# Mutating an antibody Fv against Serratia DNA polymerase II

The target was DNA polymerase II from Serratia, possibly just one domain of it.

Target sequence: MSFNLANKTKEEMDKIYVDKEAAGVAFKERYYQPVIAEQVAASQPPHLQDYFFERLKVHRAYSKTLGRIAPPQEERK

Starting Fv, with the heavy chain (HC) and light chain (LC) each numbered sequentially: VH: EVQLVQSGAEVKKPGDSLKISCKGSGYDITKYNMGWVRQKPGKGLEWMGIIIPRQKDERYSPSSLGQVSISVDKSISTAYLQWSSLKASDTAMYYCARGREKLASYGQLGLLAYWGQGTLVTVSS VL: QSVLTQPPSVSAAPGQKVTISCSGSNSDFGRPHVSWYQQLPETAPKLLIYENNKRPSGIPDRFSGSKSGTSATLGITGLQTGDEADYYCGTWDNLPDGQVFGTGTKVTVL

Predicted structure:
Amino acid sequence: MSFNLANKTKEEMDKIYVDKEAAGVAFKERYYQPVIAEQVAASQPPHLQDYFFERLKVHRAYSKTLGRIAPPQEERK
Amino acid sequence: EVQLVQSGAEVKKPGDSLKISCKGSGYDITKYNMGWVRQKPGKGLEWMGIIIPRQKDERYSPSSLGQVSISVDKSISTAYLQWSSLKASDTAMYYCARGREKLASYGQLGLLAYWGQGTLVTVSS
Amino acid sequence: QSVLTQPPSVSAAPGQKVTISCSGSNSDFGRPHVSWYQQLPETAPKLLIYENNKRPSGIPDRFSGSKSGTSATLGITGLQTGDEADYYCGTWDNLPDGQVFGTGTKVTVL
Repeated sequence: MSFNLANKTKEEMDKIYVDKEAAGVAFKERYYQPVIAEQVAASQPPHLQDYFFERLKVHRAYSKTLGRIAPPQEERK
Repeated sequence: EVQLVQSGAEVKKPGDSLKISCKGSGYDITKYNMGWVRQKPGKGLEWMGIIIPRQKDERYSPSSLGQVSISVDKSISTAYLQWSSLKASDTAMYYCARGREKLASYGQLGLLAYWGQGTLVTVSS
Repeated sequence: QSVLTQPPSVSAAPGQKVTISCSGSNSDFGRPHVSWYQQLPETAPKLLIYENNKRPSGIPDRFSGSKSGTSATLGITGLQTGDEADYYCGTWDNLPDGQVFGTGTKVTVL
């Protein structure tokens, strides 16, 4: 198995994780929970920190379309 | 030591474009949030929006969204508020103001610690 | 969007105490940090109080803040003629996302 395939799979997994972390920031903001977006970004892989903020803008924009609704119950699994 | 110096008063007509400036000194303008607040004659303070350079993001009040543009030119340490088409209802005093902290918690993003002297914009037919 | 309601005016003699209330319309979000701003006549606003009860450097301790639930209070003791100004509370609202200022209170020194 080539090193390139392994790196591509890891990079895809890393982007998914970074995207979930950005969604988490937007969630906390929507429910007025304490969060510092720059600190969450700093915990991401350095080459994906700009991607984090790009995804955060997307998730923030989605949150604005939801209006005032009760928070959904978190899925435990 | 932190100072915000705004451009001079403007007298404009409806439909005119306008770009007013806020030059920051004594700090790095790319590290702190910059808000814009207007005050119509005889009225209270109205938040218009904020630029958040560390997040590469801007936020606008509902009344300002699509009506004005907030930007920063880091090469000259200057923030801008810009209209493509002024209305008579845009007559107001406009303030720029800087955040207190480099890294603000979400609930403190709009805290305004240092204020410019204001730019009076008069829009009349 | 939240509305921060303040009394239109308060007044007292020099040396007395005044308090200014700031009430939010949305109690579910009543835990935001409240700030207070002073606007002297013909001048820019100035930060007086941040994080509910903290004073920036240079603000005398006769200015105090407190917050309980969806209500905040600015207190001014030892009232001076130089305190005659408009006072605004402020908070960050998350629906819609942005800063909100109170309706403003004119303090008059009798």

All structures and binding effects here are computed estimates that only experiments could confirm.

## Around target E38 and Y32

The first candidate was HC R54F, in CDR-H2, where the arginine lay against target E38. Per the model, binding moved downward, and the starting Fv remained the working design. The variant could not be placed reliably, but a rigid, uncharged ring is plausibly a poor neighbor for a glutamate.

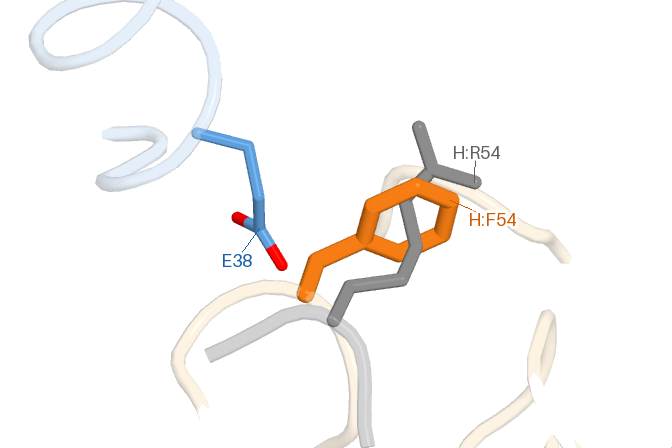
HC R54F beside target E38, overlaid on the earlier pose, with the old side chain gray, the new one orange and target residues blue. Dashes in these pictures mark polar contacts in a single prediction; the text follows the consensus of the predictions, so the two can differ.

Next, HC R54F was combined with LC P32W and LC L95I. The LC proline in CDR-L1 touched target Y32, and the leucine in CDR-L3 touched target G67 and R68. Scoring suggested poorer binding, so the set was dropped. No dependable pose emerged, and since R54F had already lost alone, the LC mutations could not be judged.

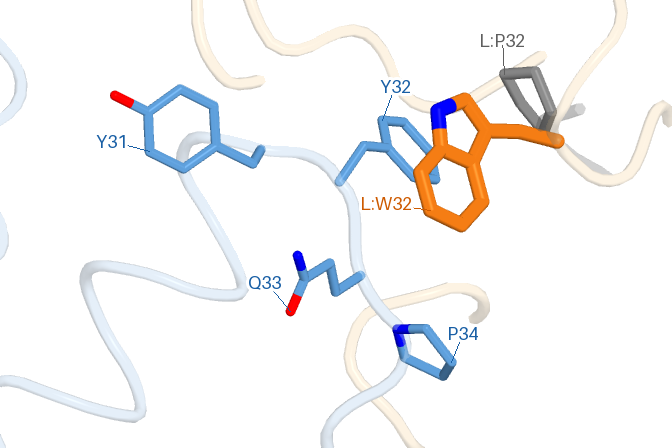
LC P32W overlaid on the earlier pose, near target Y31, Y32, Q33 and P34.

Then came HC R54L, HC S105W and LC N94R. HC S105, in CDR-H3, only grazed target P34, V35 and I36, while LC N94 touched target Y32 and hydrogen-bonded to the backbone of target R30. Owing to these mutations, the predicted complex strengthened, and this became the working design.

HC L54 kept the target E38 contact, and HC W105 lay against target Y32, Q33 and P34. LC R94 hydrogen-bonded to the target backbone at S63 and G67, though it sat near the like-charged target R30. HC Y106 and LC D28 gained contact with target Y32, while the HC Y106 backbone bond to target V35 and the LC F29 contact with target R68 disappeared. Better enclosure of target Y32 may have helped, but this candidate could not apportion the credit.

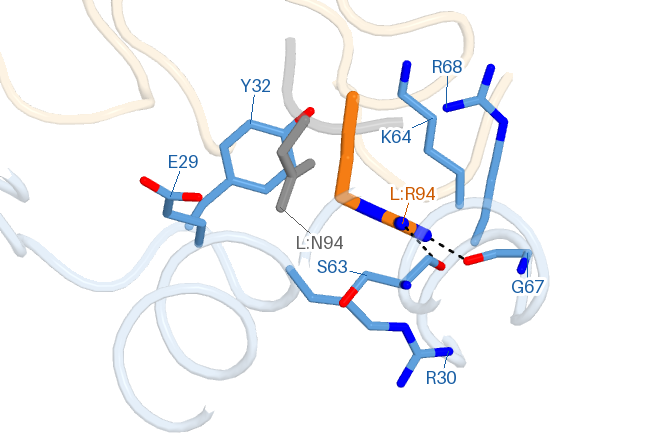
LC N94R among target R30, Y32, S63, G67 and R68.

## CDR-H3 and the flanking loops

HC Y106K replaced a CDR-H3 ring that rested on target E29 and Y32. Upon this mutation, the complex was predicted to form far less readily, and the tyrosine stayed. The model found no convincing arrangement. Lysine could in principle pair with target E29, but a flat ring face probably mattered more.

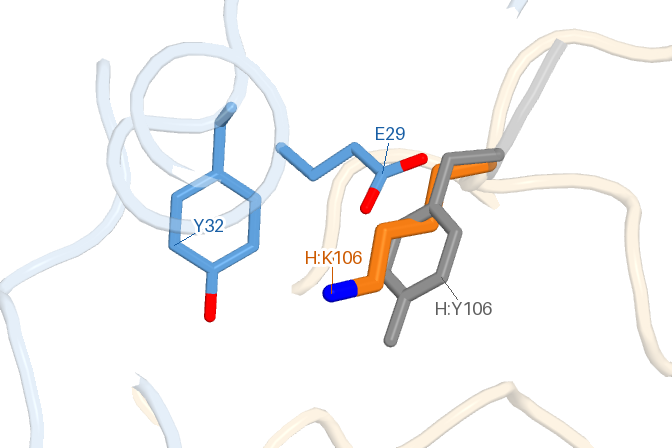
HC Y106K with target E29 and Y32.

Another candidate carried HC Q55L, HC Y106E and LC S27Q. HC Q55 hydrogen-bonded to target E38 and R60 and touched target F53. HC Y106 still lay on target E29 and Y32, and LC S27 bonded to the backbone of target I69. Versus the working design, this was predicted to be a much weaker binder and was discarded. Its pose was uncertain. Leucine cannot make the glutamine's side-chain hydrogen bonds, and a glutamate might repel target E29, so there were several suspects.

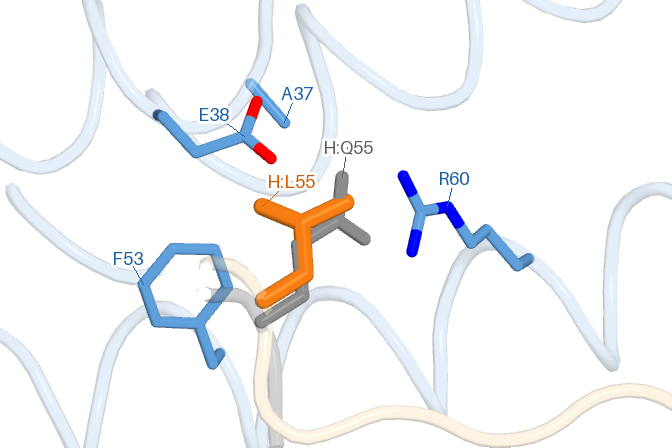
HC Q55L overlaid on the earlier pose, near target E38, F53 and R60.

HC L54V, HC L103I and LC D93N followed. Both leucines touched target E38, HC L103 also reached target I36, and LC D93 formed a salt bridge with target R68. Modelled binding was severely impaired, and none was kept. With no reliable structure, either the lost charge or the branching close to the backbone in valine and isoleucine could have been responsible.

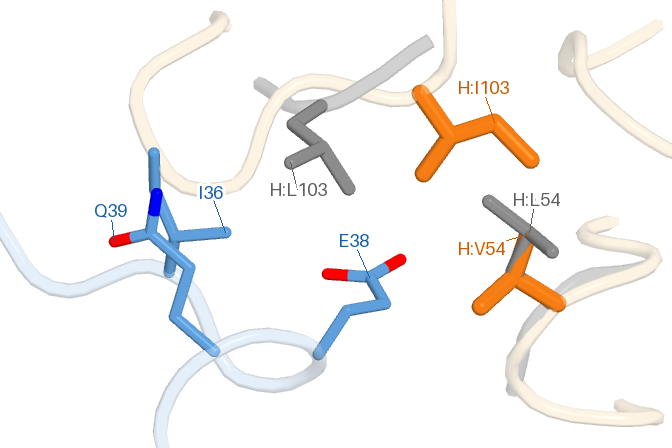
HC L103I and L54V overlaid on the earlier pose, beside target I36, E38 and Q39.

LC S27A, D28N and L95S were tried together. Besides the LC S27 bond to target I69, this patch had LC D28 hydrogen-bonding to target Y32 and pairing with target R68, and LC L95 lying along target K64, G67 and R68. Per the model, binding moved sharply downward, leaving the working design unchanged. No pose was trustworthy, but the set removed a hydroxyl, a charge and nonpolar surface, any of which might have mattered.

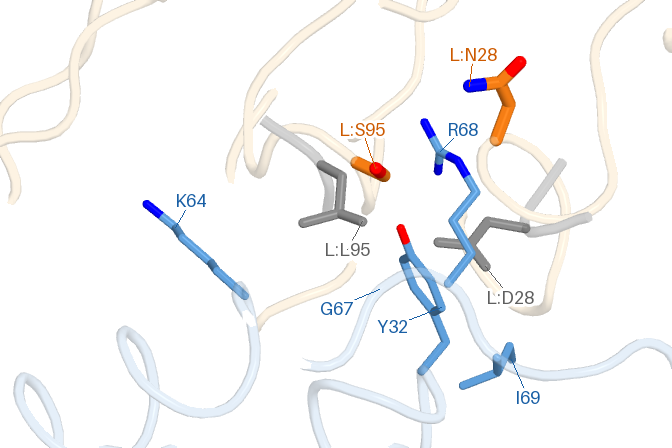
LC D28N and L95S overlaid on the earlier pose, near target Y32, K64, G67 and R68.

HC Q55L returned with LC R31K and LC L95M. LC R31 touched target Y32 and I69, and the other two residues had the contacts described above. Scoring suggested much poorer binding, and the set was rejected. The complex could not be modelled with confidence. Both LC swaps were chemically mild, which cast suspicion on the lost HC Q55 hydrogen bonds without proving it.

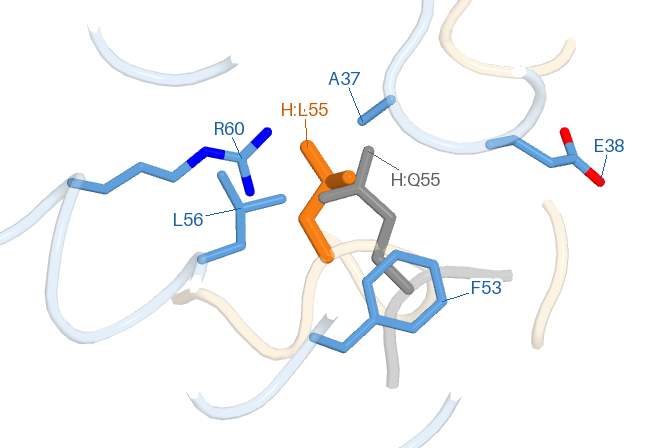
HC Q55L with target E38, F53 and R60.

## The polar stretch of CDR-H2 and the target Y32 patch

HC K56F changed a lysine that formed a salt bridge with target D50 and a backbone hydrogen bond with target K57. Owing to this mutation, the predicted complex weakened greatly, so the lysine stayed. No clear binding mode emerged. Phenylalanine retains the backbone groups but not the charge, making the lost salt bridge a likely cause.

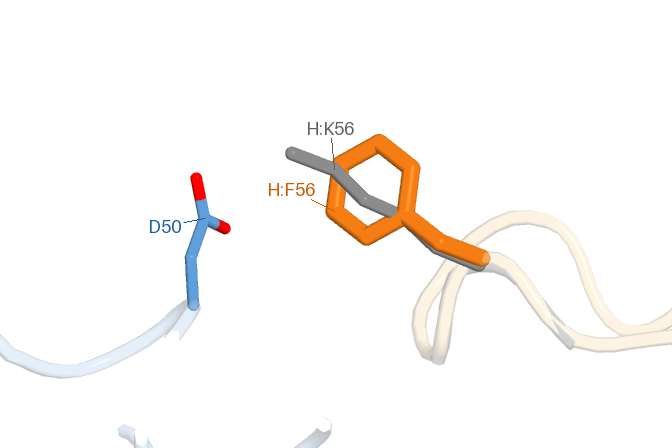
HC K56F overlaid on the earlier pose, next to target D50.

HC Q55W tested the glutamine between target E38 and R60 on its own. Upon this mutation, the modelled complex formed far less readily, and it was not adopted. The placement was again uncertain. Like leucine, tryptophan lacks an amide that can both donate and accept hydrogen bonds, which this site seemed to need.

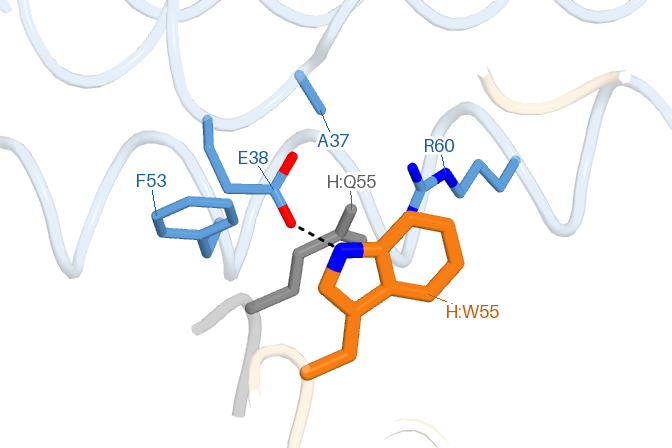
HC Q55W with target A37, E38, F53 and R60.

HC Y106F removed just the hydroxyl from the ring touching target E29 and Y32. Versus the working design, it was predicted to be about an equally good binder, and the tyrosine was retained. Phenylalanine made the same contacts, suggesting that the ring did the work.

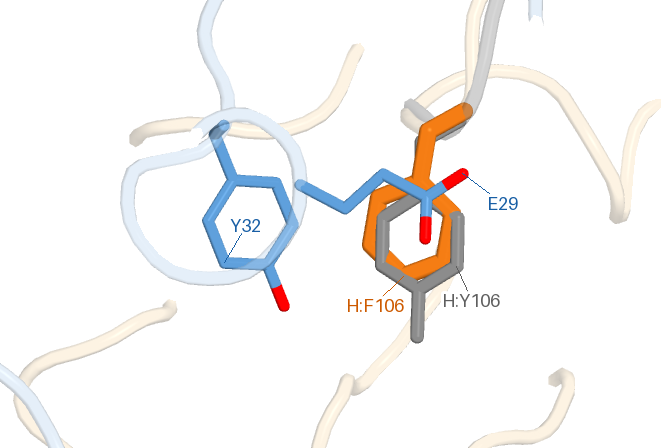
HC Y106F against target E29 and Y32.

The next candidate combined HC W105S, LC D28E and LC L95G. The tryptophan covered target Y32 to P34, the aspartate held target Y32 and R68, and the leucine lined target K64, G67 and R68. Predicted binding was badly impaired, and the set was dropped.

All three replacements only brushed the target, and HC Y106 and LC R31 lost contact with target Y32. Small gains at HC K56 and LC R94 apparently did not compensate. The glutamate kept the charge but not the salt bridge, hinting that length mattered, although the neighboring changes could also have displaced it.

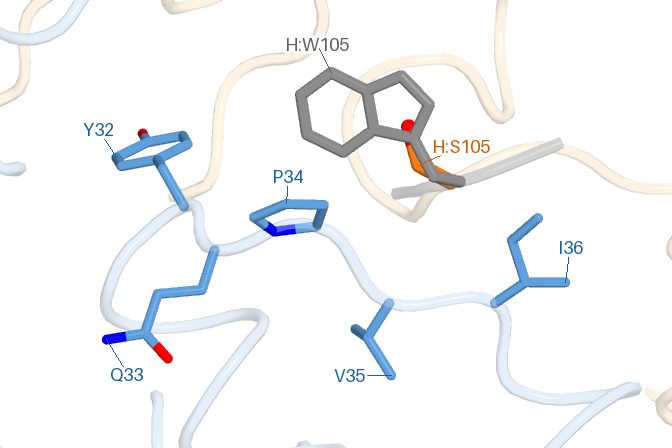
HC W105S near target Y32, Q33, P34, V35 and I36.

HC D57W replaced an aspartate that touched target K57 and formed a salt bridge with target R60. Per the model, binding moved steeply downward, so the aspartate stayed. The variant had no credible pose. A small acid probably suits these basic neighbors much better than a bulky neutral ring.

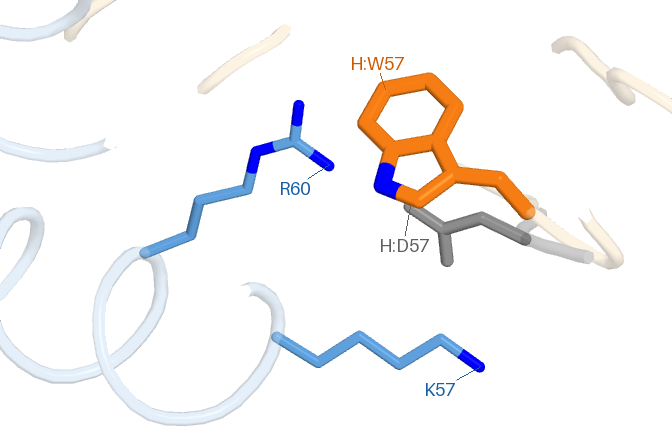
HC D57W overlaid on the earlier pose, between target K57 and R60.

## CDR-H3 and CDR-L3

HC A104V enlarged a CDR-H3 residue that only skimmed target I36. Scoring suggested better binding, and the valine joined the working design. It made only light contact with target V35 and I36, so the contacts explained little. It may have steadied the loop.

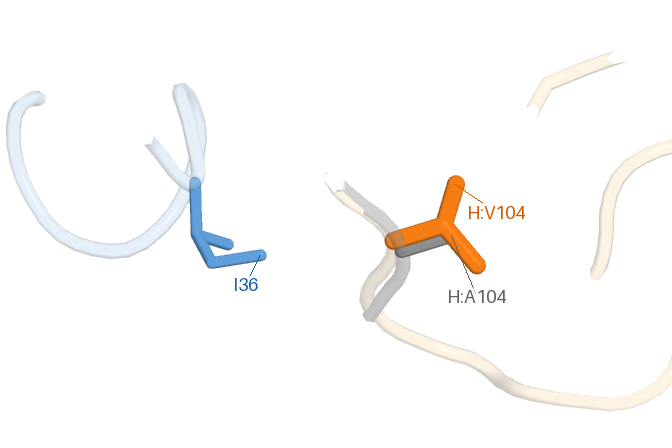
HC A104V next to target I36.

HC W105S was then tried alone, removing the ring from target Y32, Q33 and P34. Owing to this reversion, the predicted complex weakened, and the tryptophan was kept. Serine merely grazed target V35 and I36. LC S2 and N26 also lost hydrogen bonds to target R68, and LC R31 lost contact with target I69. This isolated a contribution from the tryptophan, probably through its broad surface and perhaps by positioning the LC.

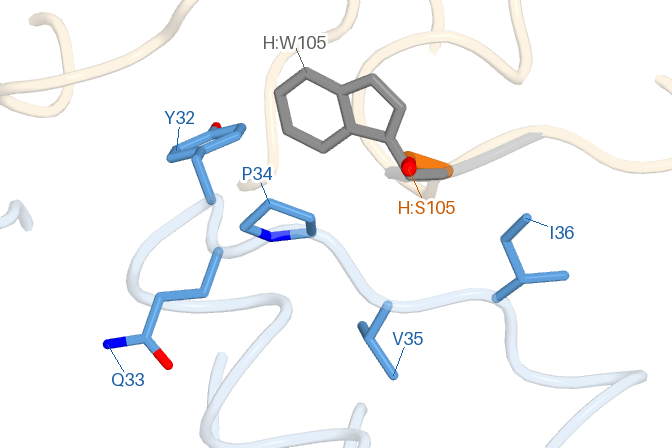
HC W105S alongside target Y32 through I36.

HC E101K, HC Y106F and LC H33G came next. Only the tyrosine had steady contacts, with target E29 and Y32. Upon these mutations, the complex was predicted to form more readily, and all three entered the working design.

HC F106 kept the ring's contacts, while HC K101 and LC G33 had no consistent ones. LC R31 lost its contacts with target I69 and A70, and LC R94 lost a backbone bond to target Y32, so the contacts did not explain the gain. Since HC Y106F had been neutral earlier, an indirect effect of the other mutations on loop shape or charge was plausible.

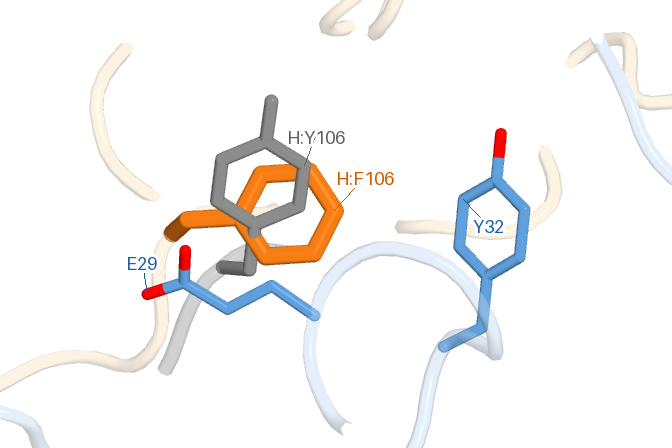
HC Y106F beside target E29 and Y32.

LC L95W enlarged the leucine that lay along target K64, G67 and R68 and made a backbone bond to R68. Versus the working design, it was predicted to be the weaker binder, and the leucine stayed. Tryptophan kept those contacts and added a bond to the target K64 backbone, while LC R31 gained contact with target P71. However, LC R94 lost its contacts with target R30 and S63, so the larger ring may have displaced its neighbor.

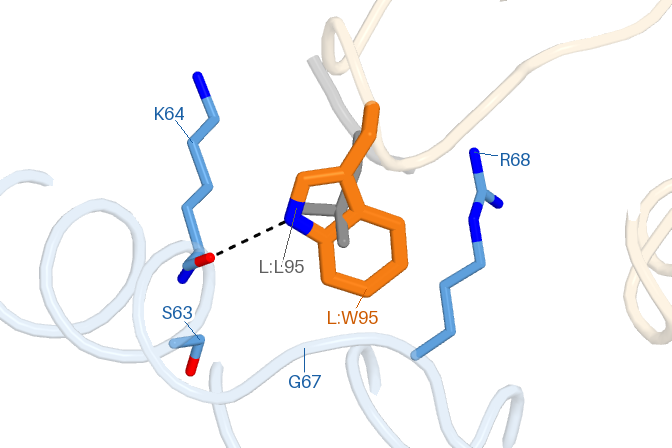
LC L95W with target S63, K64, G67 and R68.

HC D57R, V104I and F106P were combined. The aspartate paired with target R60, the valine grazed target I36 and E38, and the phenylalanine rested on target E29 and Y32. Modelled binding was heavily impaired, and none was carried forward. No reliable pose was found. Arginine would face two positive target residues, and proline would remove the aromatic ring and constrain the loop, but neither effect was isolated.

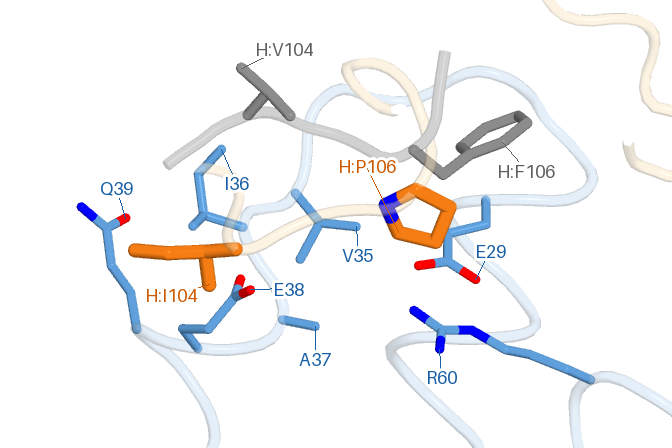
HC F106P and V104I overlaid on the earlier pose, near target E29, V35, I36 and E38.

## The interface as a whole

The best design carried HC R54L, E101K, A104V, S105W and Y106F, plus LC H33G and N94R. It was predicted to bind far better than the starting Fv, with moderate confidence in the modelled interface.

Its sequence: VH: EVQLVQSGAEVKKPGDSLKISCKGSGYDITKYNMGWVRQKPGKGLEWMGIIIPLQKDERYSPSSLGQVSISVDKSISTAYLQWSSLKASDTAMYYCARGRKKLVWFGQLGLLAYWGQGTLVTVSS VL: QSVLTQPPSVSAAPGQKVTISCSGSNSDFGRPGVSWYQQLPETAPKLLIYENNKRPSGIPDRFSGSKSGTSATLGITGLQTGDEADYYCGTWDRLPDGQVFGTGTKVTVL

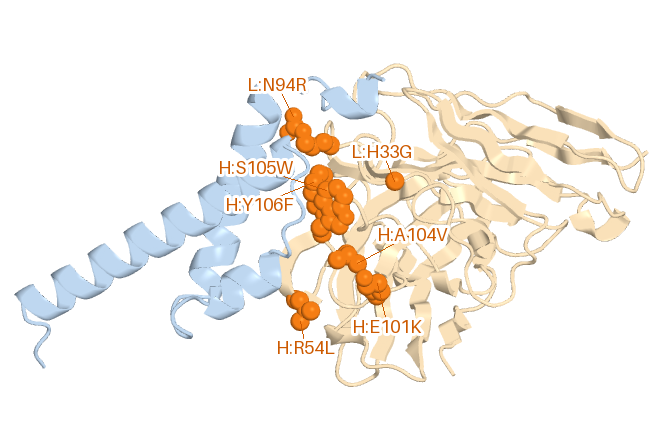
The final complex, with the target pale blue, the binder pale orange and side chains that differ from the start as orange spheres.

The predictions favored large aromatic side chains around target Y32: tryptophan at HC 105, and tyrosine or phenylalanine at HC 106. Beside them, valine was preferred to alanine at HC 104. In CDR-H2 they favored matched polar chemistry, with HC Q55 bridging target E38 and R60, HC K56 pairing with target D50, and HC D57 pairing with target R60.

On the LC, the favored design held target R68 with D28 and D93, reached the target backbone with R94, and laid L95 along target K64, G67 and R68. Of these, only L95 was tested alone, so support for the others was less direct.

The predictions argued against aromatic replacements at HC 54 through 57, losing the ring at HC 105 or 106, and putting tryptophan at LC 95.